Scientist: A phenylalanine on a helix marks this site on a mycobacterial LAGLIDADG homing endonuclease domain-containing protein. Its partner is a 94-residue minibinder.

Target: MDRATEDFVRGLIHSDGCRVVANDRGIKSIRYHFTNHSDDILNLFTAALDHLGIPWTRSTKYVVSIYRKAATTRLDEFIGPKV

Starting binder: SPQVEFEARGLAIIAAGIRKALEGAARELAEAVRTRSRRRLEYVAYDVRELTGLLRAFLRALSASEAGPRFAGAYRELKRMLERLQRDFERARN

Predicted starting complex, target first:
């Protein structure tokens, strides 16, 4: 458990990310996306995820996505609604 | 304890990443000034806003961690770098 890194990731997702319910051929799933123009900031985000053991995919040049069920379930444990 | 050391490693990763992003933004600002590029300057404006948010998030992470006090010096250094970047940006904009 690493509350500090979790709080950091939560802050980033609340500011530049989103949580989406996707419908993949009738199957509903949760996805998280984090968007930034800066490779350095994207790499910081993924380094924090790596530290937490949360797998991710670089879905576009500017977007990191998390869509594996175990990973999104883990994020749901601490992200929560934006305040 | 092992848990506190794990948190410290996470904070160190975050601090190093913010430093890299600050250094990158400073280089981009210098290029914007050298080339008199308004477009590059607008990208720097966006970077400065993002880095301000990243530094706030880092401070919150420090406050949430028993390892946080070890990073007070790192936080002050990053804040000083951001403030310098902000001043240089305002100077370039005028």

What stands behind the comparisons?

Colleague: Structures and outcomes alike are computed, so the rankings express predicted interface quality, with no measurement behind them. Each design is compared with the baseline, the best so far.

Scientist: Binder Ile14, on helix 1, rests against that phenylalanine, target Phe8. What does Ile14Glu do?

Colleague: It scores far below the baseline, and no reliable pose emerges. Burying a carboxylate against an aromatic ring is probably costly.

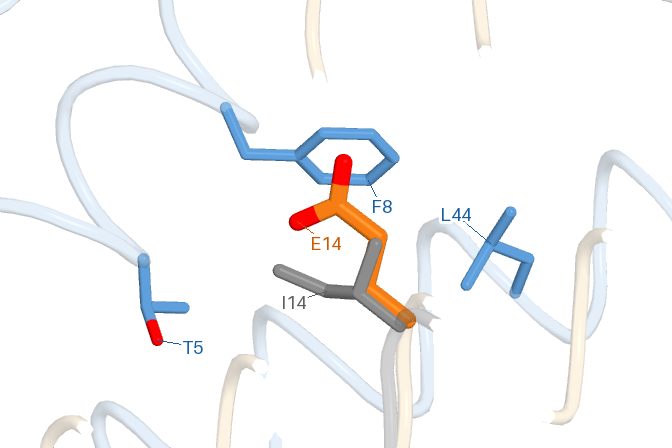
Ile14Glu laid onto the earlier pose, with the old side chain gray, the new one orange and target Thr5, Phe8 and Leu44 blue. Throughout, dashed lines are the polar contacts of just the one model drawn; a bond that most other predictions lack is treated as absent in the text.

Scientist: On binder helix 2, Ala61 sits against target Ala4. How about Ala61Trp?

Colleague: That falls far below the baseline, with the binder's placement uncertain. Two alanines meet at close range, likely leaving no room for an indole.

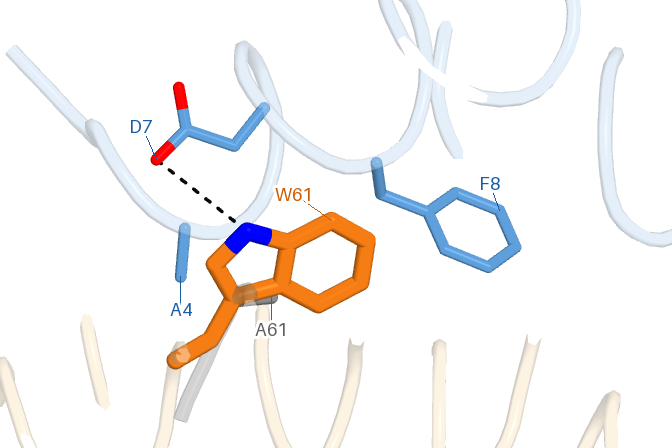
Ala61Trp with target Ala4, Asp7 and Phe8.

Scientist: And Ile13Tyr, where the helix 1 isoleucine lies on target Ala47 and His51?

Colleague: It scores far below the baseline and has no dependable pose. The longer, rigid ring may not fit where the isoleucine does.

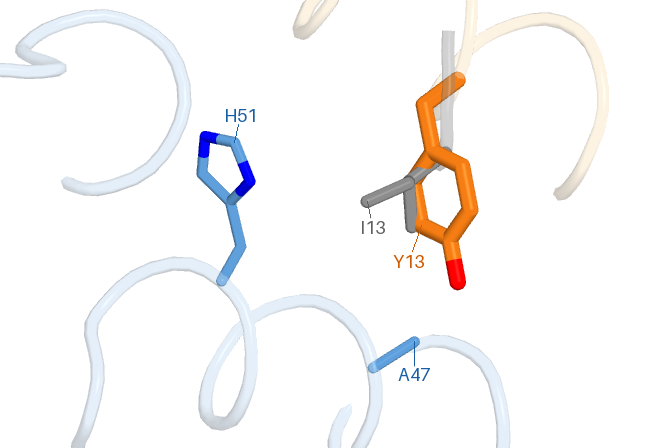
Ile13Tyr with target Ala47 and His51.

Scientist: Glu7Tyr/Tyr46Thr changes both helices. Binder Glu7 lies against the similarly charged target Asp2, and binder Tyr46 against target His37. What happens?

Colleague: The pair scores far below the baseline. Without a trustworthy pose, and with both changed together, this design cannot assign blame.

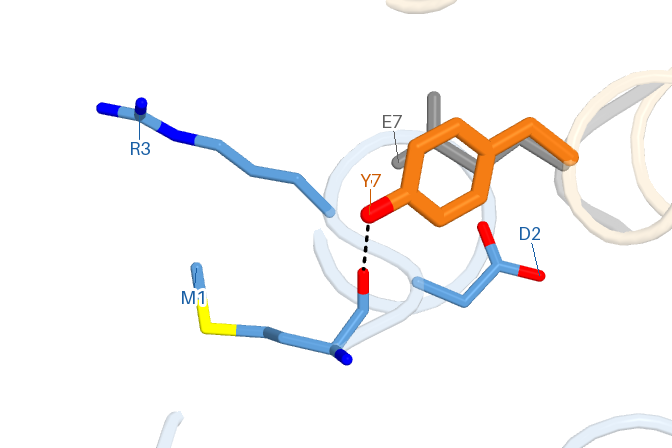
Glu7Tyr with target Met1, Asp2 and Arg3.

Scientist: What about Gly17Trp/Tyr46Lys? Gly17 on helix 1 grazes target Leu44, while Tyr46 leans on target His37.

Colleague: This lands far below the baseline, in a different pose. The tryptophan lies across target Ala4, Thr5, Phe8 and Ala48 and hydrogen-bonds to Thr5, while the lysine finds no lasting partner. The bulky ring may displace the binder, though losing the tyrosine could matter too.

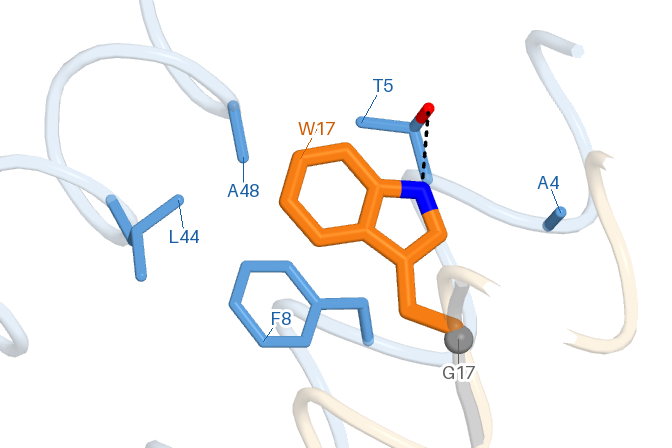
Gly17Trp, with the old binder laid onto the new pose, beside target Ala4, Thr5, Phe8, Leu44 and Ala48.

Scientist: Back at the alanine facing target Ala4, how does Ala61Thr fare?

Colleague: Far below the baseline. Threonine still meets Ala4, but binder Glu7 no longer packs against target Asp2. Taken with the tryptophan, this suggests that even modest extra bulk here nudges the binder out of place.

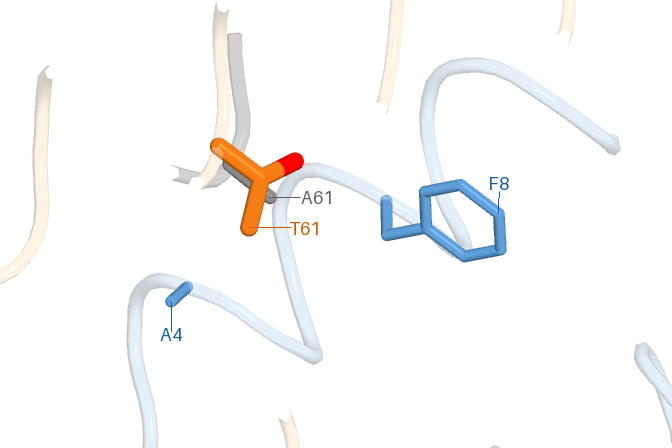
Ala61Thr with target Ala4 and Phe8.

Scientist: Gly17Tyr/Lys20Arg replaces helix 1 residues that just brush target Leu44 and Asp40, respectively. The result?

Colleague: It scores far below the baseline, with no convincing pose. Both designs with a ring at binder position 17 fare poorly, which suggests crowding, but neither isolates that replacement.

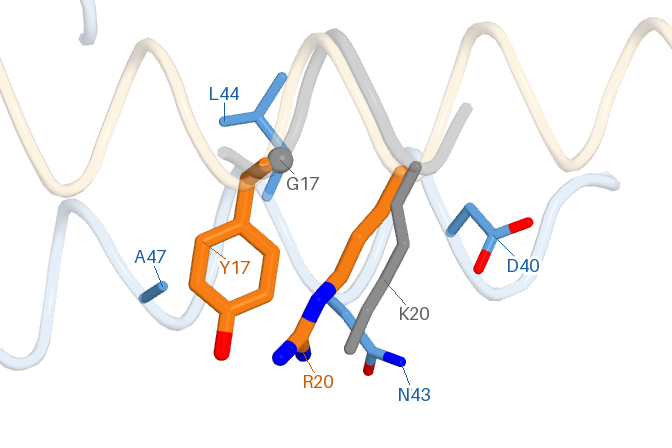
Gly17Tyr/Lys20Arg with target Asp40, Asn43, Leu44 and Ala47.

Scientist: What does Glu7Thr do to the contact beside target Asp2?

Colleague: The design drops far below the baseline and its pose is unresolved. Removing a like charge might be expected to help, so the glutamate perhaps contributes packing or polar contacts that outweigh the repulsion.

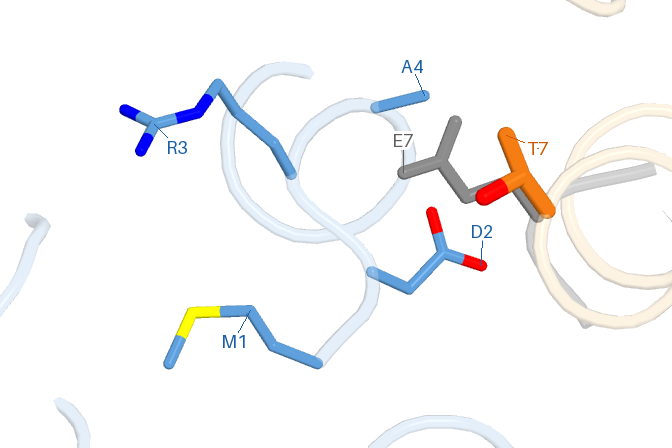
Glu7Thr with target Met1, Asp2, Arg3 and Ala4.

Scientist: Consider Glu50Arg/Phe58Trp on helix 2. Glu50 hydrogen-bonds to target Asn36 near target Asp16, and Phe58 skims target Phe8.

Colleague: Together they score far below the baseline. Arginine could in principle pair with Asp16, but no credible pose supports that. Either larger side chain might crowd the interface.

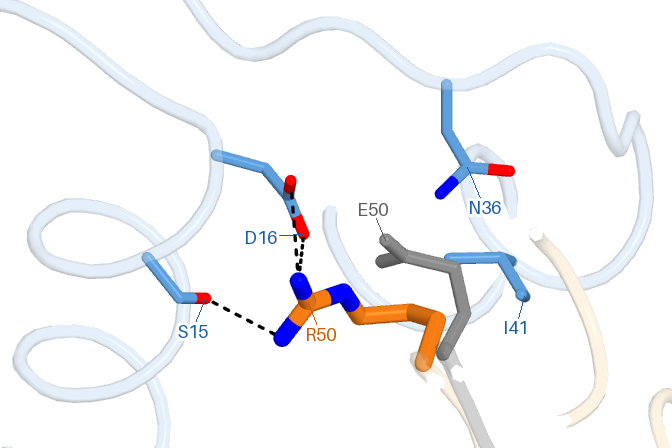
Glu50Arg with target Ser15, Asp16, Asn36 and Ile41.

Scientist: And Glu7Tyr alone, replacing the glutamate against target Asp2?

Colleague: Far below the baseline, with no settled pose. This replacement is harmful even without Tyr46Thr. Since a small and a large neutral residue both lose, the likelier cause is losing the glutamate itself.

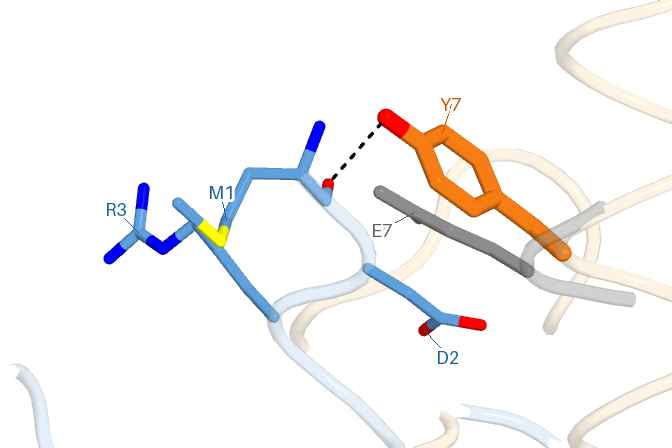
Glu7Tyr beside target Met1, Asp2 and Arg3.

Scientist: How about Phe6Asn/Ile13Trp? Binder Phe6 touches target Asp2 and His51, with a backbone hydrogen bond to the latter, and binder Ile13 covers target Ala47 and His51.

Colleague: That design scores far below the baseline and cannot be placed reliably. The tyrosine result at position 13 makes the tryptophan a suspect, though the pair alone cannot establish that.

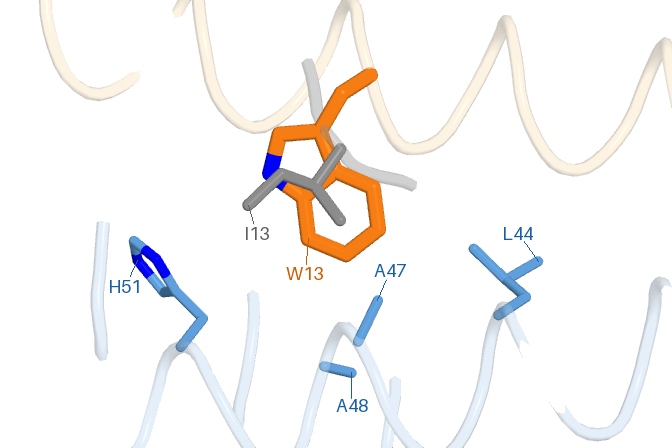
Ile13Trp with target Leu44, Ala47, Ala48 and His51.

Scientist: Ala64 on helix 2 only just reaches target Arg3 and Asp7. What comes of Ala64Arg?

Colleague: It scores far below the baseline. The arginine packs against Asp7 and forms a salt bridge with it, but also approaches the positive Arg3. Elsewhere, binder Glu50 loses its hydrogen bond to target Asn36, and binder Glu7's charge moves away from target Asp2. Repulsion and that disturbance may outweigh the bridge.

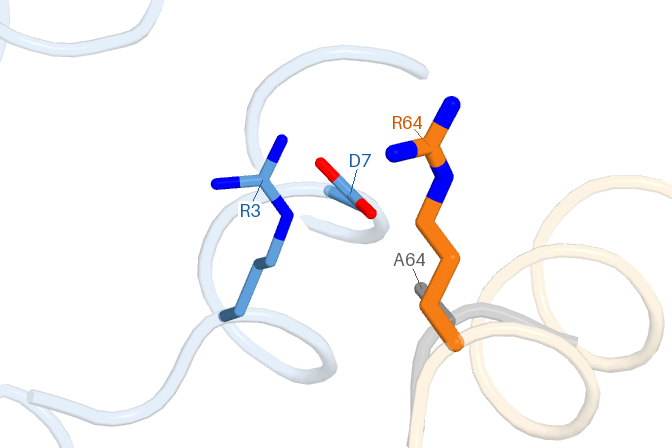
Ala64Arg with target Arg3 and Asp7.

Scientist: What about Phe6Asn alone, removing the helix 1 ring that lies on target Asp2 and His51?

Colleague: It scores above the baseline and is carried forward. Asparagine keeps the backbone hydrogen bond to His51, while the ring's packing disappears, as does binder Gln3's hydrogen bond to the backbone of target Met1. These losses don't explain the gain. The result does point to Ile13Trp as the trouble in the earlier pair.

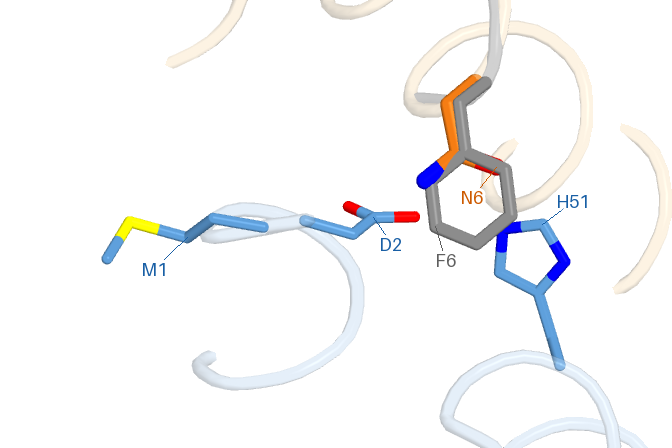
Phe6Asn with target Met1, Asp2 and His51.

Scientist: In this baseline, binder Ala64 lightly contacts target Asp7. How does Ala64Val compare?

Colleague: Above the baseline, so it joins Phe6Asn. Valine settles against target Ala4, plausibly adding nonpolar contact without arginine's length or charge.

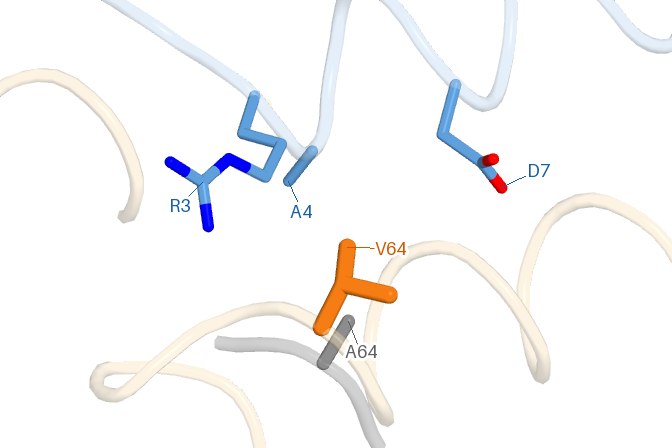
Ala64Val with target Arg3, Ala4 and Asp7.

Scientist: Take Ile14Lys/Gly24Tyr on helix 1. The isoleucine meets target Phe8, and the glycine is at the fringe of target Asp40.

Colleague: The design scores far below the baseline, without a reliable pose. Lysine, like glutamate, probably puts charge on a nonpolar patch, although the tyrosine's share is unknown.

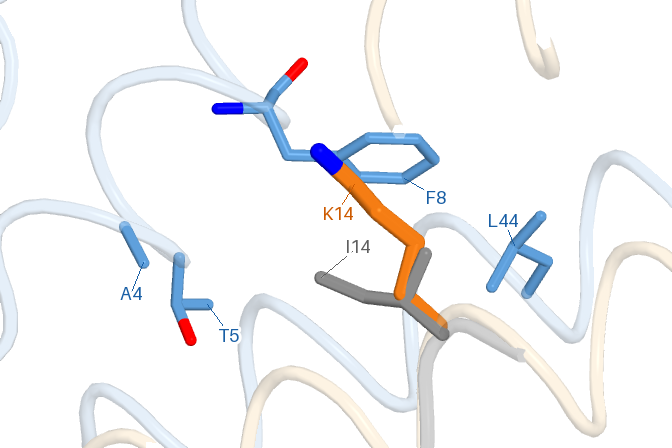
Ile14Lys laid onto the earlier pose, with target Ala4, Thr5, Phe8 and Leu44.

Scientist: And Glu50Gln, at the glutamate that bonds to target Asn36 near target Asp16?

Colleague: It scores about level with the baseline, so glutamate stays. Glutamine hydrogen-bonds to Asp16 instead of Asn36. Relief from repulsion and the change of partner may roughly cancel.

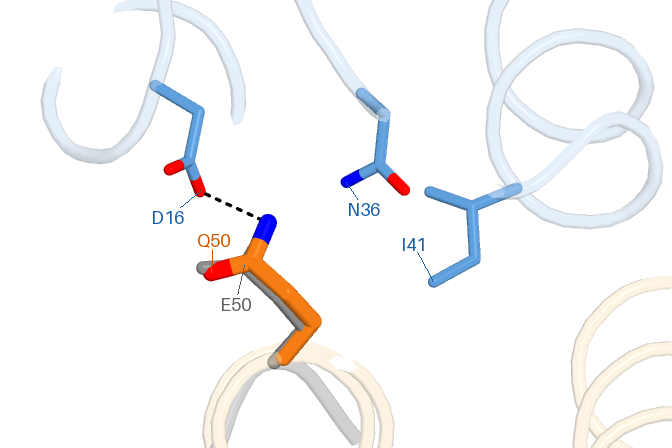
Glu50Gln with target Asp16, Asn36 and Ile41.

Scientist: Gly10 on helix 1 makes a backbone hydrogen bond to target His51. What follows from Gly10Gln?

Colleague: A design far below the baseline, with its placement in doubt. Having no side chain probably lets the helix approach closely enough for that bond.

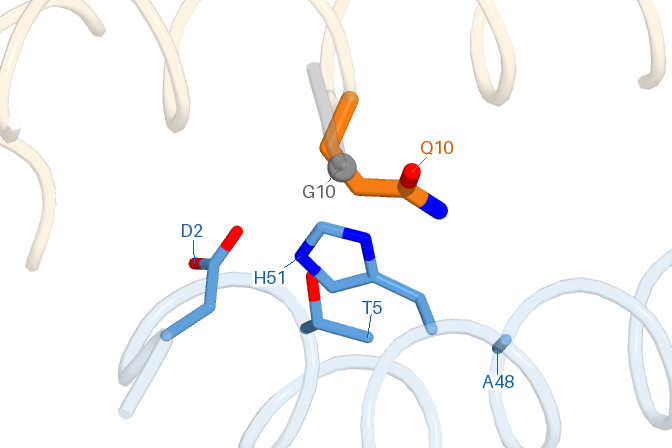
Gly10Gln with target Asp2, Thr5, Ala48 and His51.

Scientist: What about Asp47Leu/Leu54Ile on helix 2? Asp47 grazes target Ser38, and Leu54 nestles among target Phe8, Leu12, Ile41 and Leu44.

Colleague: The pair scores above the baseline and both are kept. Leu47 still only brushes Ser38, while Ile54 holds Phe8, Ile41 and Leu44 but gives up Leu12. Binder Ile14 now reaches target Thr5, and binder Tyr43 and Tyr46 gain hydrogen bonds to the backbone of target His37. The binder may seat more snugly, but neither replacement can be credited alone.

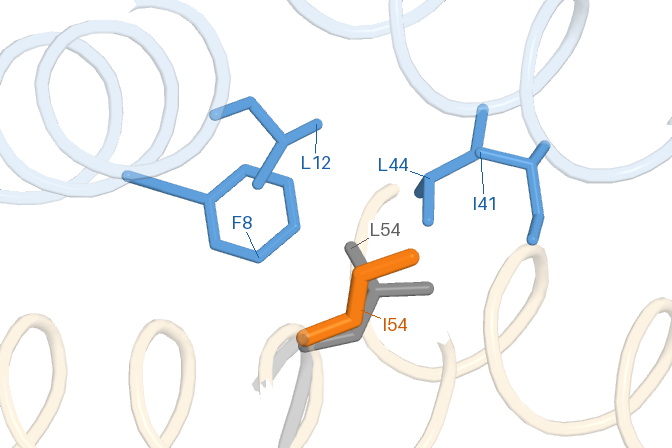
Leu54Ile with target Phe8, Leu12, Ile41 and Leu44.

Scientist: Which design ranks highest overall?

Colleague: Phe6Asn/Asp47Leu/Leu54Ile/Ala64Val, which scores far above the start and has a confidently predicted interface.

Its sequence: SPQVENEARGLAIIAAGIRKALEGAARELAEAVRTRSRRRLEYVAYLVRELTGILRAFLRALSVSEAGPRFAGAYRELKRMLERLQRDFERARN

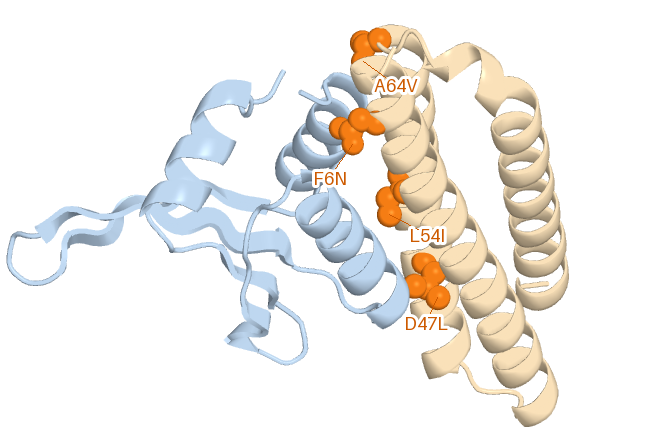
The final complex, target pale blue and binder pale orange, with side chains that differ from the start as orange spheres.

Scientist: So what does this target want from a binder?

Colleague: The predictions favor a closely fitted nonpolar center. Binder Ile14, Ile54, Ala57 and Phe58 surround target Phe8, binder Leu51 meets target Ile41, and binder Ile13 covers target Ala47 and His51. Binder Leu11 and Ala61 rest on target Ala4. Small residues are favored at binder positions 10 and 61, and a compact valine at 64, which in the final model lies against target Asp7.

Around that center, they favor polar contacts. Binder Asn6 and Gly10 make backbone hydrogen bonds to target His51, while binder Tyr43, Tyr46 and Glu50 hold the target's loop at Asn36 and His37, with glutamine doing about as well at 50. Binder Arg60 forms a salt bridge with target Asp7. Binder Glu7 is preferred despite the nearby acid, and in the final model it bonds to the backbone of target Arg3.

The predictions disfavor charge at binder position 14, aromatic rings at 13, added bulk at 10 or 61, threonine or tyrosine at 7, and arginine at 64. Rings at 17 also look risky, though that evidence comes only from paired replacements.